# Antibody design against a Lachnospiraceae sigma factor

The target is a sigma-70 family RNA polymerase sigma factor from Lachnospiraceae, possibly a single domain of it. The site is mostly helical, running from an acidic stretch across a patch of aromatic and polar side chains to a nearby loop.

Target sequence: MGNNKEIQRQQYNRTVTMLKQYRDAQFFIQHTTDEESRQRTEAAVQHITAALEEIQRRRQQAEREEEYTALHMYYMQGYTYEQIEKELNTGKDTPRRWITAAVKELAVMVYGIE

Starting antibody Fv: VH: QVQLVQSGAEVKKPGSSVKVSCKASGGALIYFPHSWVRQAPGQGLEWMGWIKLLFDKINYAQKFQGRVIITADESSNTAYMELNSLKSEDTAVYYCAKELSFGSDSGKSSHTGALDIWGQGTMVTVSS VL: DIVLTQTPLSLPVSLGDQASISCRSSQSLLNSDGDNLLHWYLQKPGQSPKLLIYKASNRFSGVPDRFSGSGSGTDFTLKISRVEAEDLGVYFCSQGVTRSQITFGAGTKLELK

All structures and outcomes here are computed, and none reflects a measured affinity. Numbering is sequential along each chain, and residues without a heavy-chain or light-chain label belong to the target. Each design modifies the template, meaning the best design so far.

## CDR-H2 and CDR-H3

All told, the heavy-chain L54->I + D105->F variant is predicted to bind much more weakly. In the template, the leucine packs against Y68, T69 and H72 and its backbone hydrogen-bonds to Q56, while the aspartate forms a salt bridge with R97. Phenylalanine cannot pair with that charge, but the variant has no reliable pose to show which mutation matters.

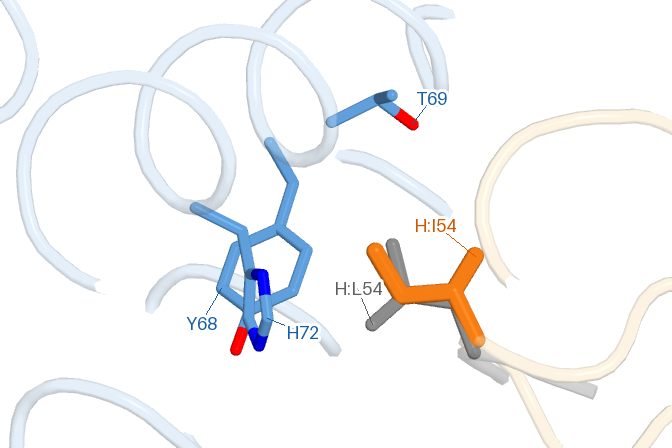
Heavy-chain L54->I beside Y68, T69 and H72, with the old side chain gray, the new one orange and target residues blue. Each close-up shows one of several predicted models, with close polar atoms joined by dashes; the text counts only contacts that most of the models share.

When heavy-chain L100->I + S101->T is introduced into the template, predicted binding improves. Isoleucine only grazes N89, as leucine did. Threonine keeps serine's packing on L88 and backbone hydrogen bond to N89, and also reaches E66, perhaps helped by its extra methyl group. Both mutations are carried forward.

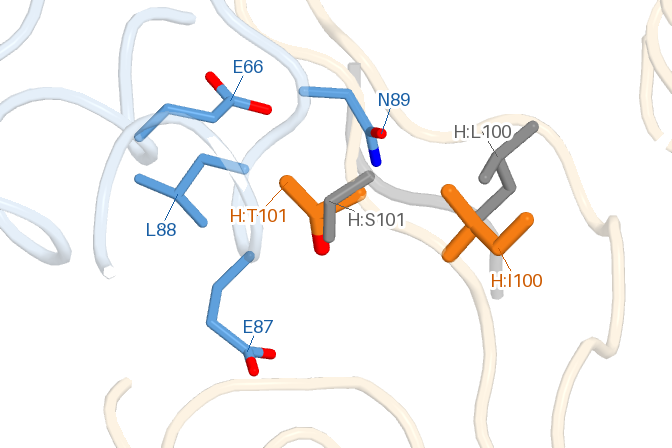
Heavy-chain L100->I + S101->T with E66, E87, L88 and N89.

The heavy-chain K57->E + D105->A variant shows poorer predicted binding. The lysine's salt bridge with E65 gives way to two neighboring negative charges, and alanine loses the aspartate's hydrogen bond to T94 and salt bridge with R97. Light-chain R99 picks up E65, apparently without making up the difference.

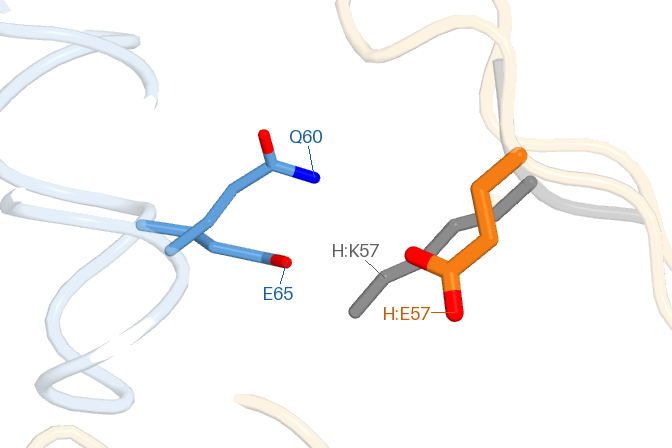
Heavy-chain K57->E with Q60 and E65.

## The H72 patch and the L88 loop

Overall, heavy-chain L54->A + I100->M is predicted to weaken binding sharply. No dependable pose emerges. The isoleucine hardly touches the target, so the likelier cause is that alanine is too short to cover Y68, T69 and H72.

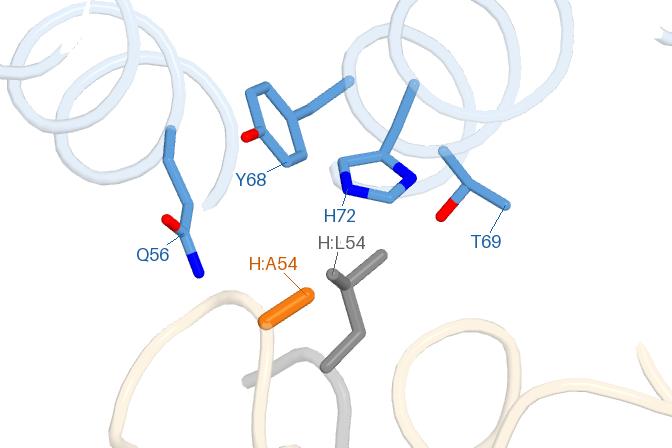
Heavy-chain L54->A with Q56, Y68, T69 and H72.

When heavy-chain Y31->A + D105->A enters the template, predicted binding falls steeply and the pose becomes uncertain. The tyrosine lies against T69, H72, M73, Q77 and Y79 and hydrogen-bonds to H72, a reach alanine cannot match. Heavy-chain D105->A cost less in its earlier pairing, which points toward the missing ring.

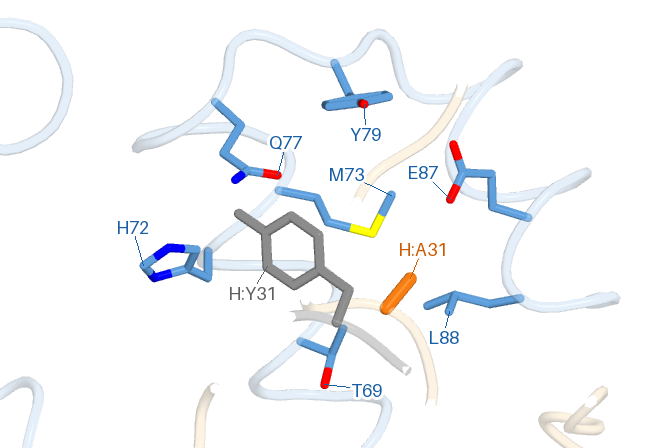
Heavy-chain Y31->A with T69, H72, M73, Q77, Y79, E87 and L88.

The heavy-chain T101->L + F102->K variant shows weaker modelled binding. Leucine retains the backbone hydrogen bond to N89 but loses threonine's packing on E66 and L88. Lysine merely brushes L88 and N89, whereas phenylalanine packed on N89. Both changes appear to loosen the fit.

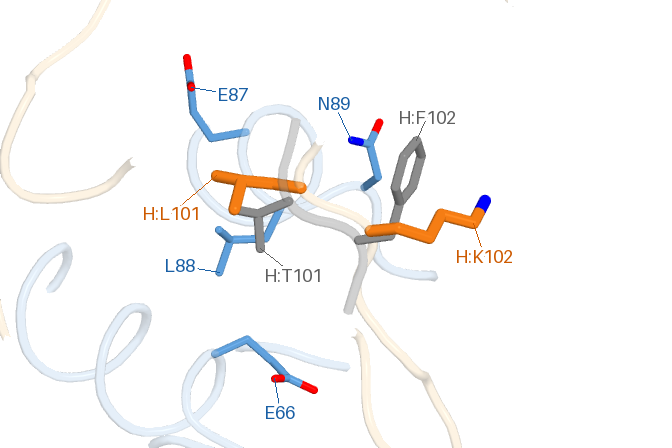
Heavy-chain T101->L + F102->K with E66, E87, L88 and N89.

Taken together, heavy-chain A28->I + L54->H is expected to bind far more weakly. The alanine makes only glancing contact with Y79. A polar, rigid histidine may fit poorly where leucine meets Y68, T69 and H72, though the pose is too uncertain to confirm this.

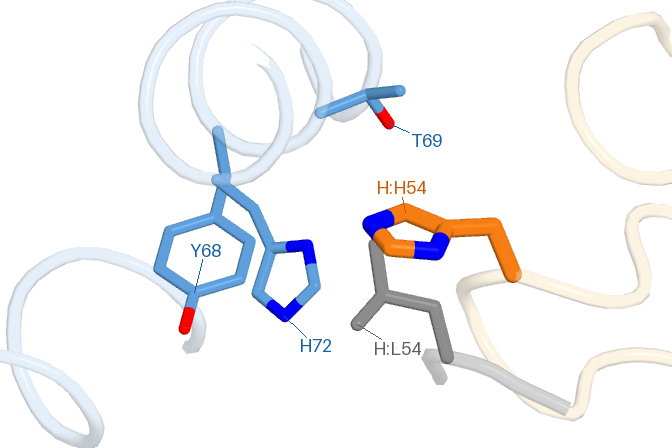
Heavy-chain L54->H with Y68, T69 and H72.

When heavy-chain F32->H + G103->V is added, predicted binding strengthens. Phenylalanine had no steady contact, whereas histidine packs on E87 and hydrogen-bonds to it. Valine trades glycine's backbone hydrogen bond with L88 for packing on E66, T90 and W98. E66 also gains a salt bridge from heavy-chain K52 and packing from heavy-chain S109. Both mutations join the template.

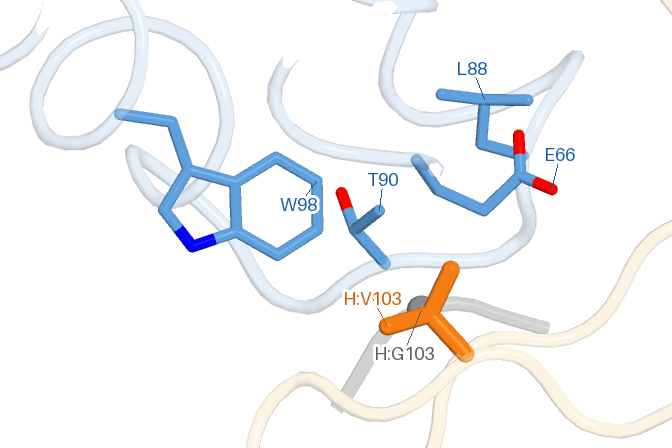
Heavy-chain G103->V with E66, L88, T90 and W98.

## The acidic stretch and its neighbors

The heavy-chain L54->M + G107->T variant shows much poorer predicted binding. Methionine keeps all of leucine's contacts, while threonine loses glycine's faint ones with E63, R64 and W98. Heavy-chain K52 and S109 let go of E66, although heavy-chain S110 hydrogen-bonds to it and heavy-chain D105 pairs with R97. Replacing the flexible glycine may reshape CDR-H3, but the contacts do not clearly explain so large a drop.

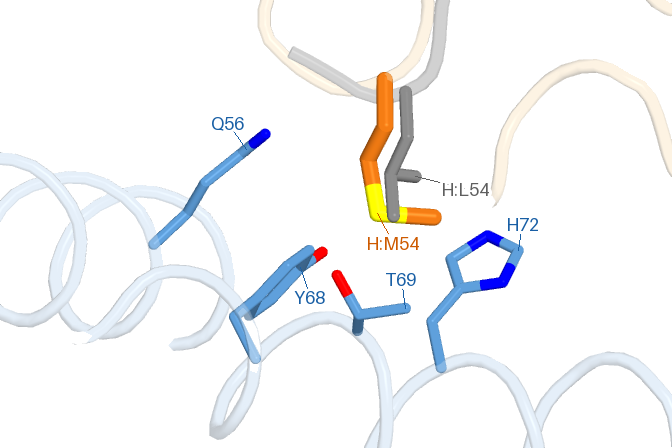
Heavy-chain L54->M with Q56, Y68, T69 and H72.

On balance, the heavy-chain H32->F + F55->S variant is predicted to bind about as well as the template. The restored phenylalanine loses histidine's hydrogen bond but packs on M73 and E87. Serine exchanges ring packing on Q56, Q60, E65 and Y68 for a hydrogen bond to E65, and heavy-chain A28 now meets Q77. Gains and losses may cancel, and the template stays unchanged.

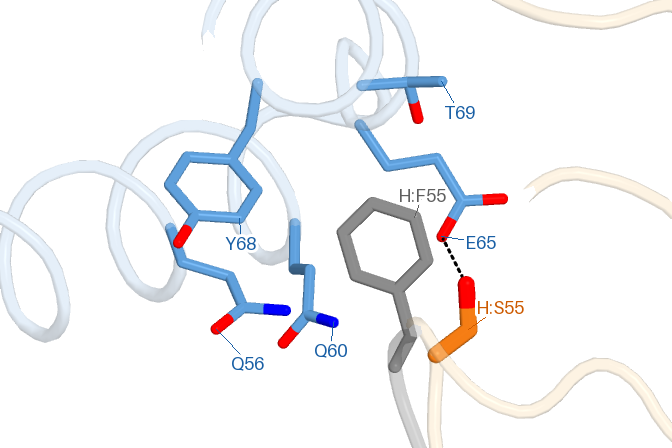
Heavy-chain F55->S with Q56, Q60, E65, Y68 and T69.

With heavy-chain T101->Y + S106->D in the template, predicted binding drops markedly. Tyrosine keeps the E66 and N89 contacts but, like leucine before it, loses L88. Aspartate gives up serine's light touch on R64 and adds negative charge near an acidic surface. The bridge from heavy-chain K52 to E66 breaks, while light-chain R99 forms one with E63.

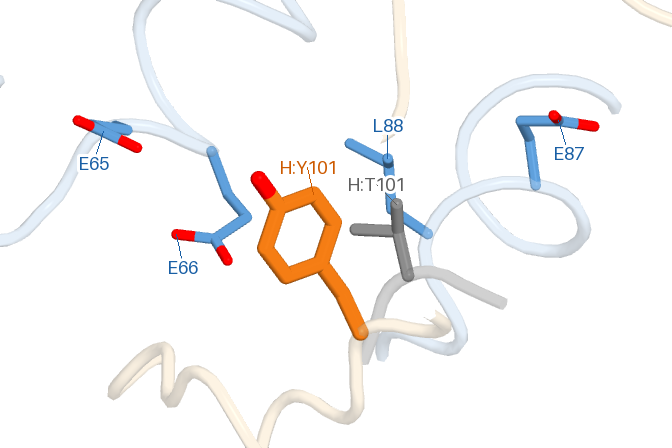
Heavy-chain T101->Y with E65, E66, E87 and L88.

## CDR-H1 and the surrounding loops

The heavy-chain Y31->I + V103->H variant shows far weaker computed binding. Of the tyrosine's partners, isoleucine retains only M73. Histidine keeps T90 and W98 and restores the backbone hydrogen bond with L88, but loses E66, as does heavy-chain K52. A new hydrogen bond from heavy-chain E74 to Q77 seems small compensation.

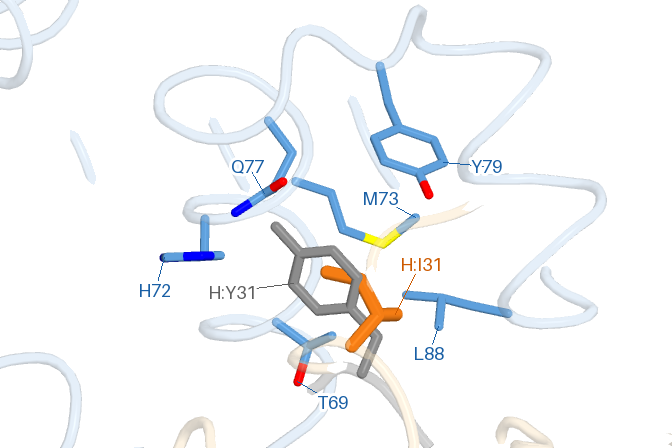
Heavy-chain Y31->I with T69, H72, M73, Q77, Y79 and L88.

Altogether, heavy-chain A28->S + light-chain L37->A is predicted to bind more strongly. Serine skims Y79 as alanine did, and the light-chain position has no steady target contact before or after, so the effect is probably indirect. Heavy-chain G107 gains backbone hydrogen bonds with E65 and E66, and heavy-chain S109 with E65, while heavy-chain K52 and K57 lose their E65 salt bridges. Both mutations are kept.

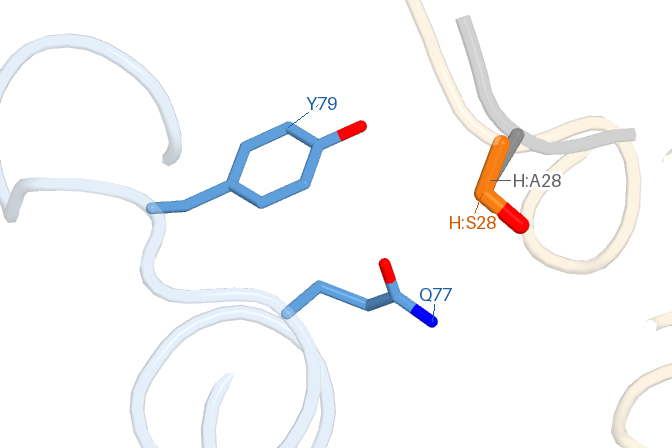
Heavy-chain A28->S with Q77 and Y79.

When heavy-chain L54->N + F55->Y is introduced, predicted binding is greatly weakened and no trustworthy pose remains. Asparagine puts a polar amide where leucine packs on Y68, T69 and H72. Tyrosine preserves the neighboring ring, making the lost leucine the likelier cause, though its added hydroxyl could also interfere.

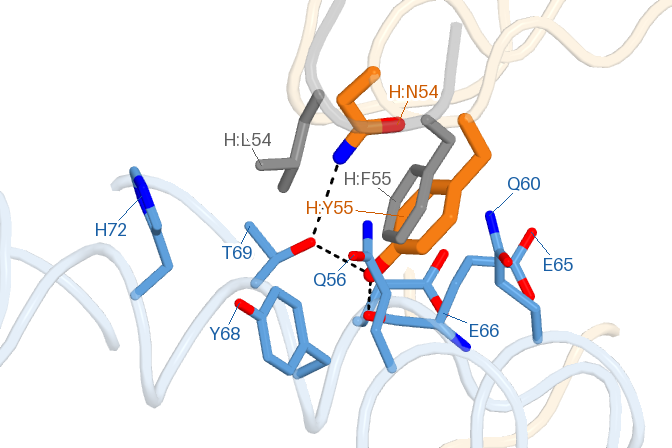
Heavy-chain L54->N + F55->Y with Q56, Q60, E65, E66, Y68, T69 and H72.

## The whole interface

The best design carries heavy-chain A28->S + F32->H + L100->I + S101->T + G103->V and light-chain L37->A. It is predicted to bind far better than the starting antibody, with a confidently modelled interface.

Final sequence: VH: QVQLVQSGAEVKKPGSSVKVSCKASGGSLIYHPHSWVRQAPGQGLEWMGWIKLLFDKINYAQKFQGRVIITADESSNTAYMELNSLKSEDTAVYYCAKEITFVSDSGKSSHTGALDIWGQGTMVTVSS VL: DIVLTQTPLSLPVSLGDQASISCRSSQSLLNSDGDNALHWYLQKPGQSPKLLIYKASNRFSGVPDRFSGSGSGTDFTLKISRVEAEDLGVYFCSQGVTRSQITFGAGTKLELK

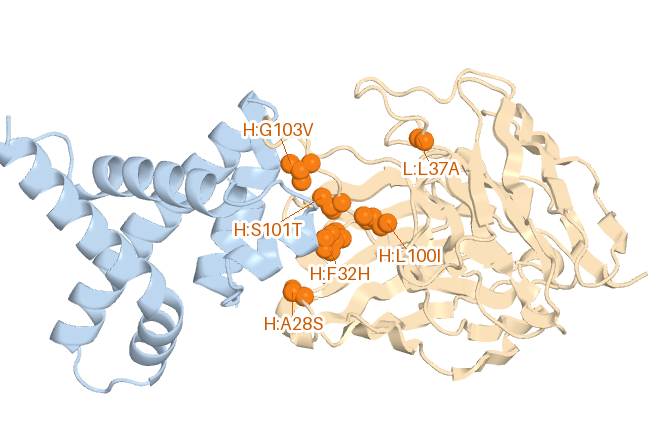
The final complex, with the target pale blue, the binder pale orange and side chains that differ from the start as orange spheres.

Mutations come in pairs, so preferences at single positions are inferences. The predictions favor heavy-chain Y31 and L54 as anchors around T69 and H72: a broad, hydrogen-bonding aromatic beside a leucine. Every design replacing either fares far worse. Heavy-chain F55 and H32 seem more negotiable, at least when changed together.

In CDR-H3, the predictions favor compact, branched heavy-chain T101 against L88 and V103 against E66, L88, T90 and W98, with heavy-chain F102 on N89. The acidic stretch suits positive charges and hydrogen-bond donors: heavy-chain K52 pairs with E66, heavy-chain K108 with E63, and heavy-chain G107 and S109 hold E65 and E66. They disfavor bulkier residues at heavy-chain positions 101, 103 and 107, and new negative charges near these glutamates.